# Designing a minibinder against a DUF1289 protein

A tryptophan on a target helix is the most distinctive residue of this site, which belongs to a DUF1289 domain-containing protein from Gammaproteobacteria. The binder is an 83-residue helical protein. Every complex here is a computer model, and every outcome is predicted from it rather than measured.

Target: MKAFSGVRTPCIGVCSTGIGDSVCRGCKRFDYEVIRWNGFDQSEKVAIDNRLSQLLTQVVSWRLEITDLDLMVSQLKTQQVKYHETRDPYCWLFELLRAGAAQIKDPNQFGFAKLAVFEHKTLIDIRRDIDDEFYALSVAHYERYMVANRKRANRISAQETSDE

Starting binder: GLRERLRRIETIIRILKDIQTELQIELFLAQEEEEEFEDDPEIYAKLKEAAEEIMRILRALYEFIGRLERIAPELKEEIREEQ

Folding the sequences together gives this model.
């Protein structure tokens, strides 16, 4: 479809932040990142995309292993699966699952394998588990970041009153 | 009984997944800091060591959760068959 040379907007449709969620259920960006996206410069967009790529790579890599990258890329192209070329190959693997988890009978034919501990799960289950964990991590990151900023502000305030 | 055992296993899975989430955040932060301090060999090495330790724990945790997740459906089927 499209060649991707810059950072694409990650959200693929309906963004849940409009209904009060601190993290978009679809693209996993923080609510203020979604609202302010068009106002960010390229470096800010790249930083957000790198965070998302890294989190998703972590979650996918604990469940799946890329066994033949060239074969996987060939299958992505043959199946016309869109993917962010600038992201980690494990993110491309997730796009392959999103497009065809129900249709992939043998992961080895697509260049990947389930890790042994998850052999009992279907690819549809694995796709859902990855998405749920990616969301949970993004929410936890948002909450941890907000807590850290609050603690920093409280220490500054306490130091100011102590100095007076 | 089997229902109570199933509830205990499901509770343990939830708790372990919460711990897993916190460790994944720490891993992410450690790896972000590696990039920030890649020009400082002493700090970089310490950050790599911390990340590697977190990864070992996460690996074991994913295996343990996976084993528990295999047991839960088996118990549900046994409970259903007793009805």
């Amino acid at each position: 479809m499209k060649a991707f040379s810059g950072v694409r907007t990650p959200c693929i449709g309906v963004c849940s932040t409009g209904i009060g969620d601190s993290v978009c259920r679809g693209c996993k960006r923080f609510d203020y990142e979604v609202i302010r996206w068009n106002g960010f410069d390229q470096s800010e967009k790249v930083a957000i995309d790198n965070r998302l790529s890294q989190l998703l790579t972590q979650v996918v890599s604990w469940r799946l292993e890329i066994t033949d990258l060239d074969l996987m890329v060939s299958q992505l192209k043959t199946q016309q699966v869109k993917y962010h070329e600038t992201r980690d190959p494990y993110c491309w693997l997730f796009e392959l699952l999103r497009a065809g988890a129900a249709q992939i009978k043998d992961p080895n034919q697509f260049g990947f394998a389930k890790l042994a501990v998850f052999e009992h799960k279907t690819l549809i289950d694995i796709r859902r588990d990855i998405d749920d964990e990616f969301y949970a991590l993004s929410v936890a990151h948002y909450e941890r970041y907000m807590v850290a900023n609050r603690k920093r502000a409280n220490r500054i305030s306490a130091q100011e009153t102590s100095d007076e | 009984g089997l229902r109570e055992r199933l509830r205990r296993i499901e509770t343990i899975i939830r708790i372990l997944k919460d711990i897993q989430t916190e460790l994944q955040i720490e891993l992410f932060l450690a790896q972000e800091e590696e990039e920030e301090f890649e020009d400082d060999p002493e700090i970089y090495a310490k950050l790599k060591e911390a990340a590697e330790e977190i990864m070992r724990i996460l690996r074991a945790l994913y295996e343990f959760i996976g084993r528990l997740e295999r047991i839960a459906p088996e118990l549900k089927e046994e409970i259903r068959e007793e009805q």

Each trial changes the binder and is compared with the parent sequence, the best design so far.

## Trial 1: p.Ile25Tyr and p.Glu69Leu

What do an aromatic ring in helix 1 and one less charge in helix 2 do?

Result: Predicted affinity decreases sharply. In the parent, Ile25 rests against target Ala140, His141 and Arg144, and Glu69 forms a salt bridge with target Lys121. The variant has no reliable pose. Crowding or the missing charge could be responsible.

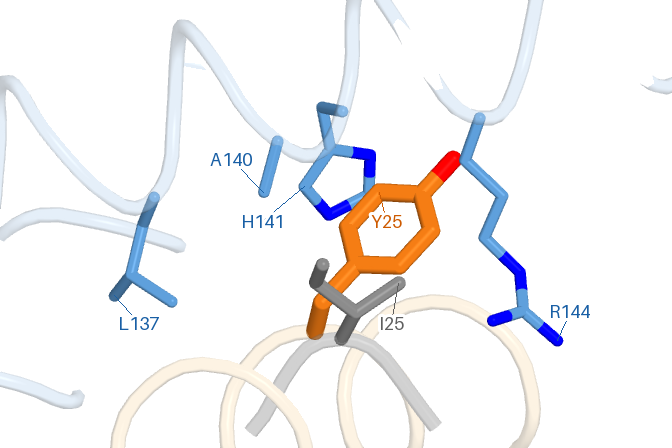
p.Ile25Tyr overlaid on the parent pose near target Ala140 and His141, with the old side chain gray, the new one orange and target residues blue. Dashes in these pictures mark polar contacts in a single prediction; a bond that most other predictions lack is treated as absent in the text.

## Trial 2: p.Ile25Lys

How does lysine fare at this helix 1 position?

Result: The variant ranks far lower. No dependable pose emerges. Lysine probably puts a positive charge where isoleucine makes nonpolar contact, close to the target's positive Arg144.

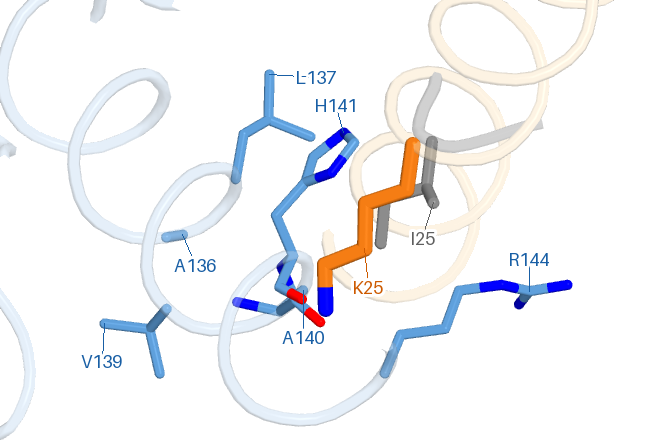
p.Ile25Lys overlaid on the parent pose near target Leu137, Ala140, His141 and Arg144.

## Trial 3: p.Glu22Gly

What happens when this helix 1 side chain is removed?

Result: The score is essentially unchanged. Glu22's salt bridge to target Arg144 disappears, as do the contacts of binder Ile25 and Glu26 with that arginine. They appear dispensable here, but the parent stays.

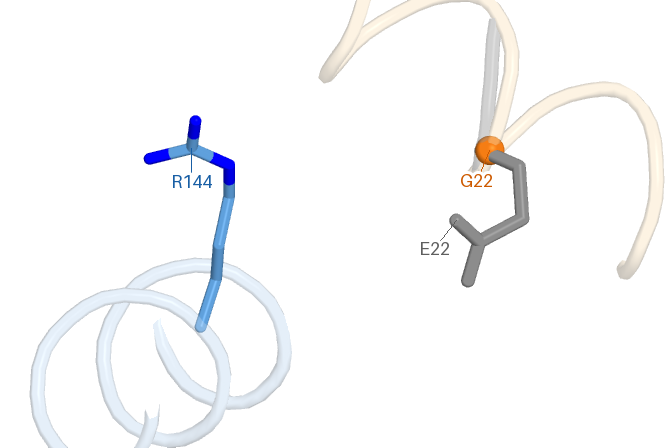
p.Glu22Gly beside target Arg144.

## Trial 4: p.Tyr62Leu

What follows when leucine replaces a helix 2 tyrosine?

Result: The variant is markedly inferior by the score. Binder Tyr62 lies against target Trp62, Phe118 and Glu133 and hydrogen-bonds to that glutamate. Leucine has neither ring nor hydroxyl, which may explain why its placement is uncertain.

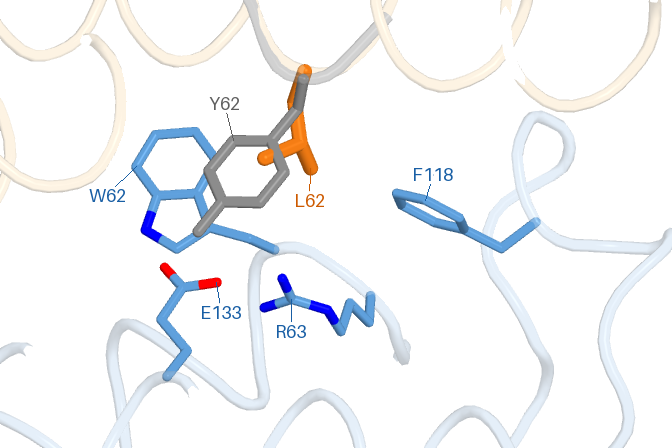
p.Tyr62Leu among target Trp62, Phe118 and Glu133.

## Trial 5: p.Glu63Asp

Does shortening a helix 2 acid matter?

Result: The ranking holds about level. Either side chain only grazes target Val117, so little seems at stake. The parent stays.

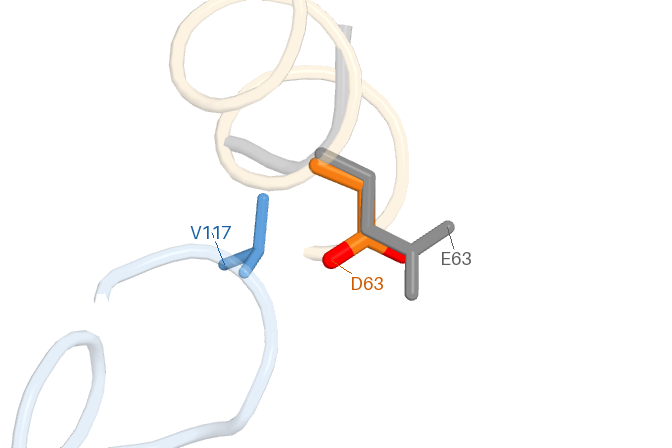
p.Glu63Asp beside target Val117.

## Trial 6: p.Glu22Asp

What about shortening an acid in helix 1?

Result: Predicted affinity hardly moves. Asp22 makes no lasting target contact, again suggesting that the salt bridge to target Arg144 is optional. Glu22 remains.

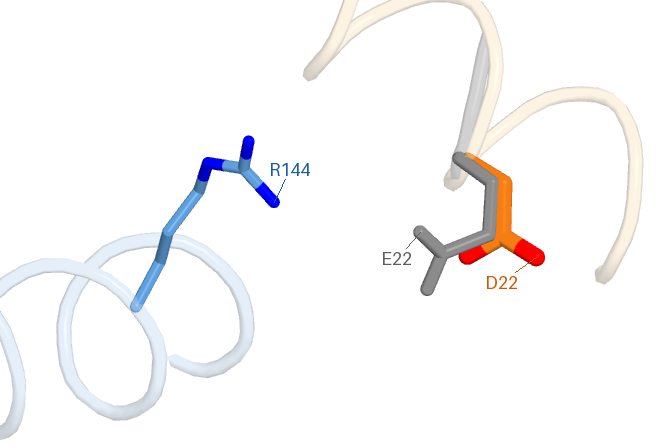
p.Glu22Asp beside target Arg144.

## Trial 7: p.Phe28Tyr and p.Leu29Glu

What do an added hydroxyl and an added acid do in helix 1?

Result: Predicted affinity increases, and both changes enter the parent sequence. Tyr28 keeps phenylalanine's contacts with target Arg51, Gln54, Leu55 and His141. Where Leu29 only brushes target Arg144, Glu29 forms a salt bridge. Binder Gln24 also gains a backbone hydrogen bond to target Gln58. The charge pairing is a plausible cause, although neither change is tested alone.

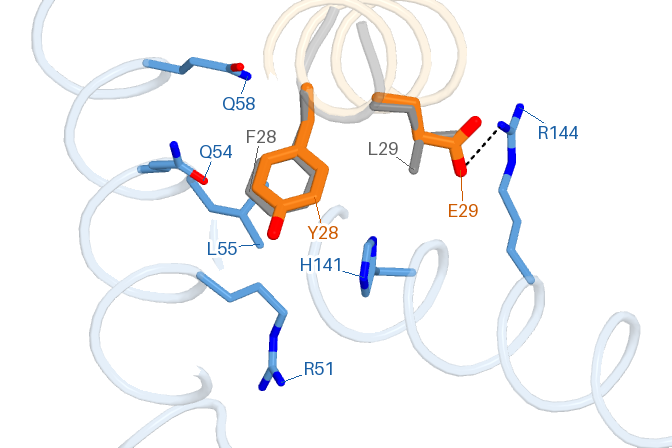
p.Phe28Tyr and p.Leu29Glu near target Gln54, Leu55, His141 and Arg144.

## Trial 8: p.Gln24Asn, p.Glu35Ser, p.Arg59Trp and p.Tyr62Ala

How does the binder respond to these changes across both helices?

Result: It ranks much lower. In the parent, Gln24 hydrogen-bonds to target Gln58 and Glu133, Glu35 skims target Gln54, and Arg59 and Tyr62 lean on target Trp62. The variant lacks a trustworthy pose. Trial 4 makes the tyrosine's loss a suspect, but the other changes may contribute.

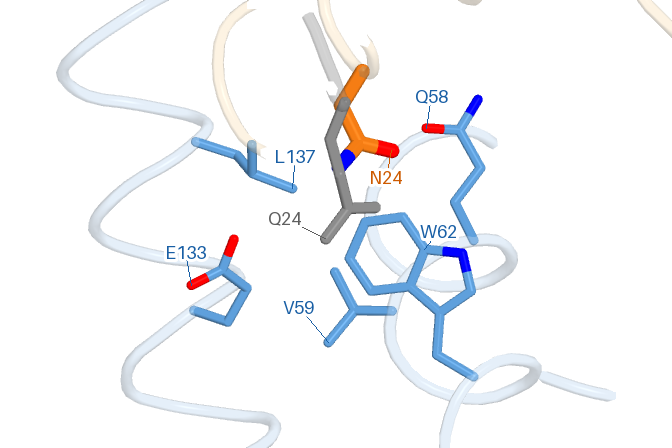
p.Gln24Asn near target Gln58, Trp62, Glu133 and Leu137.

## Trial 9: p.Ile25Met and p.Arg59Gly

What comes of methionine in helix 1 and glycine in helix 2?

Result: Predicted affinity decreases steeply. The parent's Ile25 now also contacts target Leu137, while Arg59 lies on target Trp62. The variant cannot be placed with confidence. Methionine may fit poorly, or glycine may remove packing and destabilize its helix.

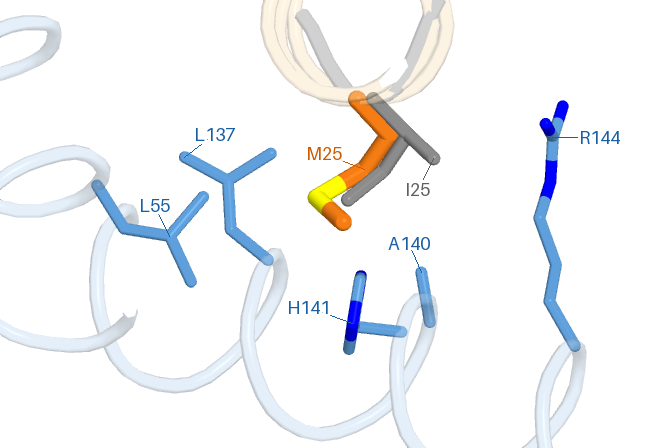
p.Ile25Met overlaid on the parent pose near target Leu137, Ala140, His141 and Arg144.

## Trial 10: p.Ile25Leu

How does isoleucine's isomer compare?

Result: Leucine is superior by the score and joins the parent sequence. It touches the same target residues, Leu137, Ala140, His141 and Arg144, while binder Gln24 gains packing against target Gln58. Leucine's different branching or greater helix propensity may help; the contacts alone do not settle it.

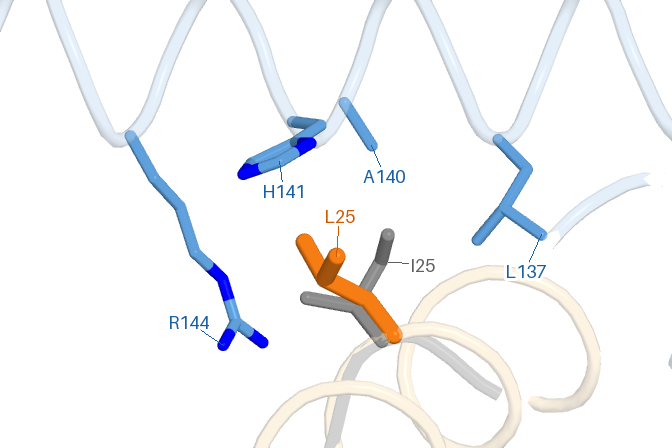
p.Ile25Leu against target Leu137, Ala140, His141 and Arg144.

## Trial 11: p.Tyr62Ile

What does isoleucine do in place of the helix 2 tyrosine?

Result: The variant ranks lower. Ile62 still reaches target Trp62 and Phe118 but loses tyrosine's packing and hydrogen bond with target Glu133. Binder Gln20 picks up a bond to that glutamate, while Gln24 loses its bond to target Trp62 and its backbone bond to target Gln58. As with leucine, a purely nonpolar side chain seems insufficient.

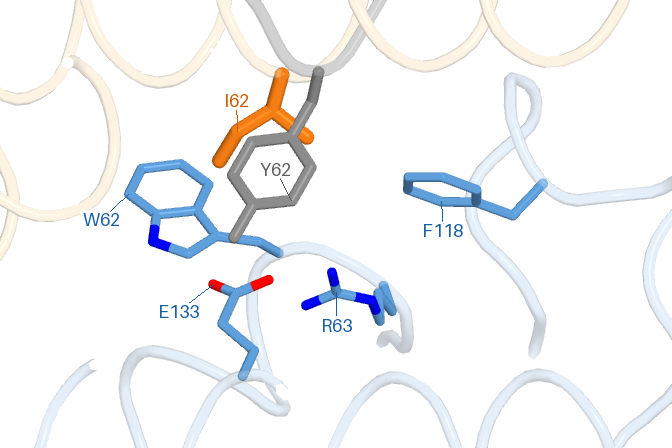
p.Tyr62Ile among target Trp62, Phe118 and Glu133.

## Trial 12: p.Gln20Phe, p.Leu27Lys, p.Glu35Lys and p.Met55Arg

What is the effect of adding a ring and several positive charges?

Result: The variant is far inferior by the score. In the parent, Gln20 grazes target Arg63 and Glu133, Leu27 contacts target Gln58, Glu35 hydrogen-bonds to target Gln54, and Met55 rests on target Trp62. No convincing pose remains. Extra positive charge may suit this arginine-bearing surface poorly, but no single change can be blamed.

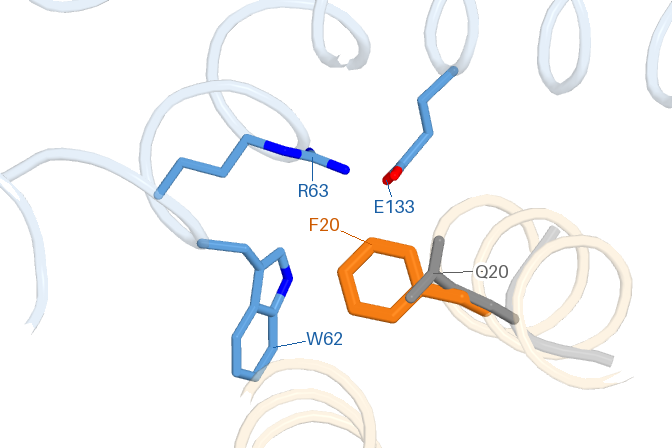
p.Gln20Phe overlaid on the parent pose near target Trp62, Arg63 and Glu133.

## Trial 13: p.Glu26Asp

What does a shorter acid do at this point in helix 1?

Result: Predicted affinity increases, so Asp26 is carried forward. The salt bridge to target Arg144 persists, and binder Glu22 gains a backbone hydrogen bond to that residue. The shorter side chain may hold the arginine in a more favorable position.

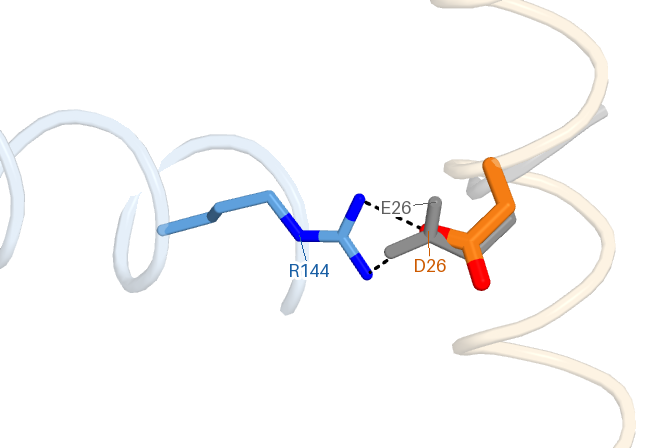
p.Glu26Asp beside target Arg144.

## Trial 14: p.Glu29Arg and p.Arg70Ala

What follows a charge reversal in helix 1 and a truncation in helix 2?

Result: Predicted affinity decreases. Arg29 touches target Arg144, replacing a salt bridge with neighboring like charges. Ala70 retains arginine's contact with target His120. Binder Gln24, Leu25 and Glu63 lose contacts with target Trp62, Leu137 and Val117, respectively. Repulsion is the likelier explanation, though it is not isolated.

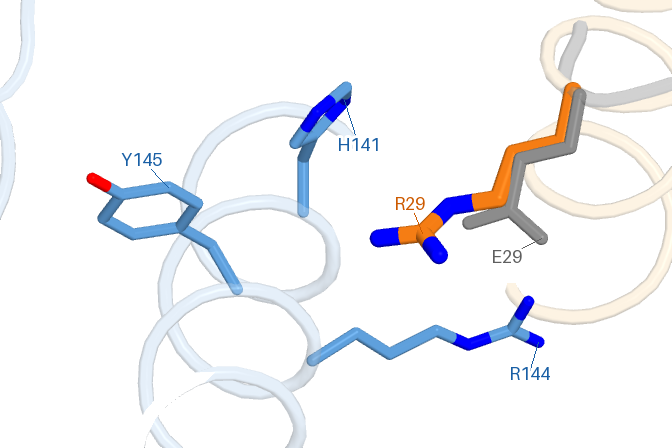
p.Glu29Arg near target His141, Arg144 and Tyr145.

## Trial 15: p.Thr21Ile, p.Gln24Leu, p.Tyr44Trp and p.Met55Arg

How do nonpolar replacements in helix 1 combine with larger residues in helix 2?

Result: The variant ranks higher and becomes the parent sequence. Ile21 extends threonine's contact with target Leu137 to Ala136. Leu24 trades glutamine's hydrogen bonds for packing against target Trp62 and Glu133, still touching Leu137. Arg55 lies on target Trp62, which Met55 only brushes in this parent. Neither residue at binder position 44 makes steady target contact. Broader nonpolar packing may explain the gain, but credit belongs to the set.

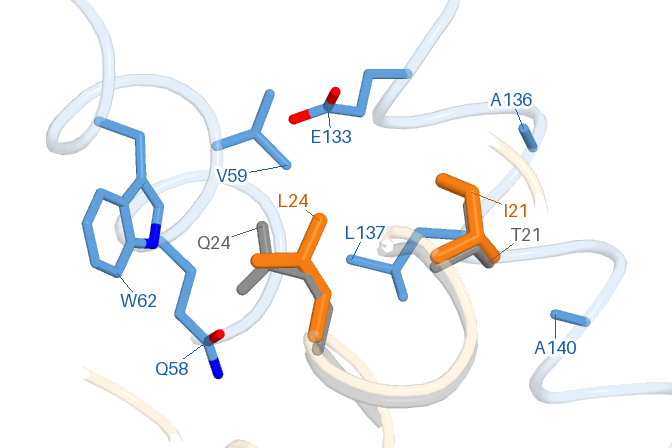
p.Gln24Leu and p.Thr21Ile near target Trp62, Glu133, Ala136 and Leu137.

## Trial 16: p.Arg67Lys

Does exchanging basic residues in helix 2 matter?

Result: The two designs rank about equally. Neither side chain consistently touches the target, and Arg67 stays.

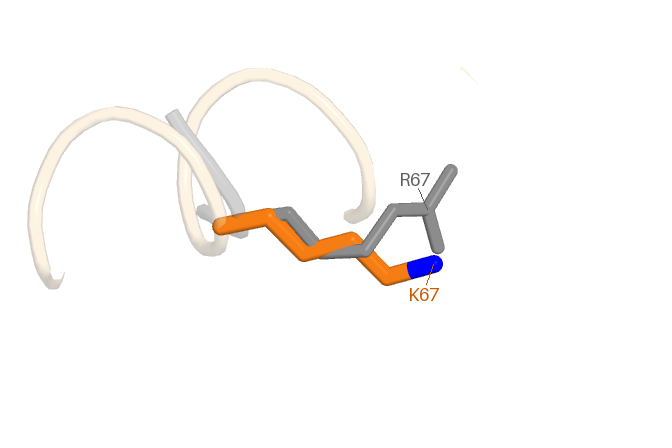
p.Arg67Lys, with no target residue close enough to draw.

## Trial 17: p.Arg70His and p.Pro73Gln

What do these changes late in helix 2 do?

Result: Predicted affinity is much the same, and the parent stays. Arg70's packing against target His120 dwindles to a light touch with histidine. Gln73 grazes His120, whereas proline makes no steady contact, and binder Glu63 loses contact with target Val117. This edge appears tolerant.

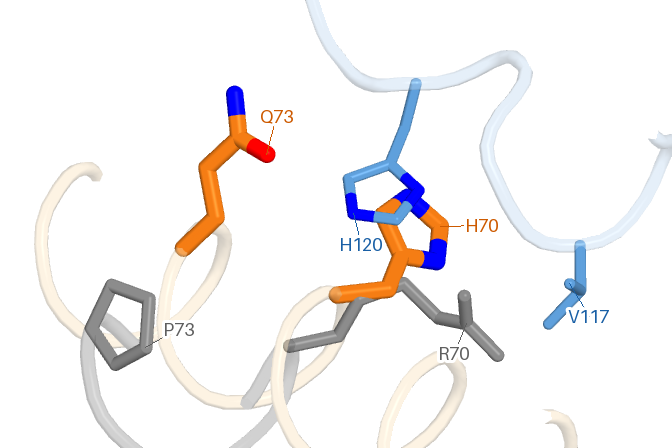
p.Arg70His and p.Pro73Gln near target Val117 and His120.

## What this target wants from a binder

The best design comes from trial 15 and combines its changes with those of trials 7, 10 and 13. It ranks far higher than the start, with a confidently modelled interface.

Final binder: GLRERLRRIETIIRILKDIQIELLLDLYEAQEEEEEFEDDPEIWAKLKEAAEEIRRILRALYEFIGRLERIAPELKEEIREEQ

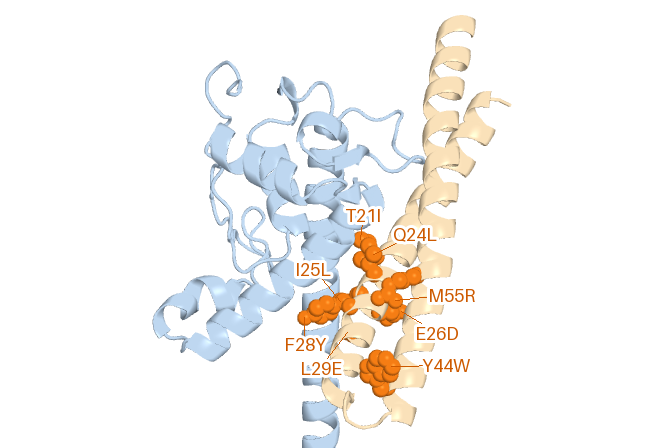
The final complex, with the target pale blue, the binder pale orange and side chains that differ from the start as orange spheres.

On binder helix 1, the predictions favor branched nonpolar side chains against the target surface around Leu137. Leu25 has direct support, while Ile21 and Leu24 are supported as part of a group. An aromatic residue at binder position 28 covers target Leu55 and His141. Acids suit the approach to target Arg144, particularly Asp26 and probably Glu29, whereas Glu22 is replaceable.

On helix 2, the predictions favor Tyr62, whose ring meets target Trp62 and Phe118 and whose hydroxyl can bond to target Glu133. Binder Arg55, Leu58 and Arg59 also surround the tryptophan, and Glu69 pairs with target Lys121, although their individual contributions are untested. Binder positions 63, 67, 70 and 73 tolerate some change.

The predictions argue against aliphatic replacements for binder Tyr62 and against positive charge facing target Arg144, especially at binder position 25. Tyrosine and methionine there also warrant caution, though each is tried only alongside another change.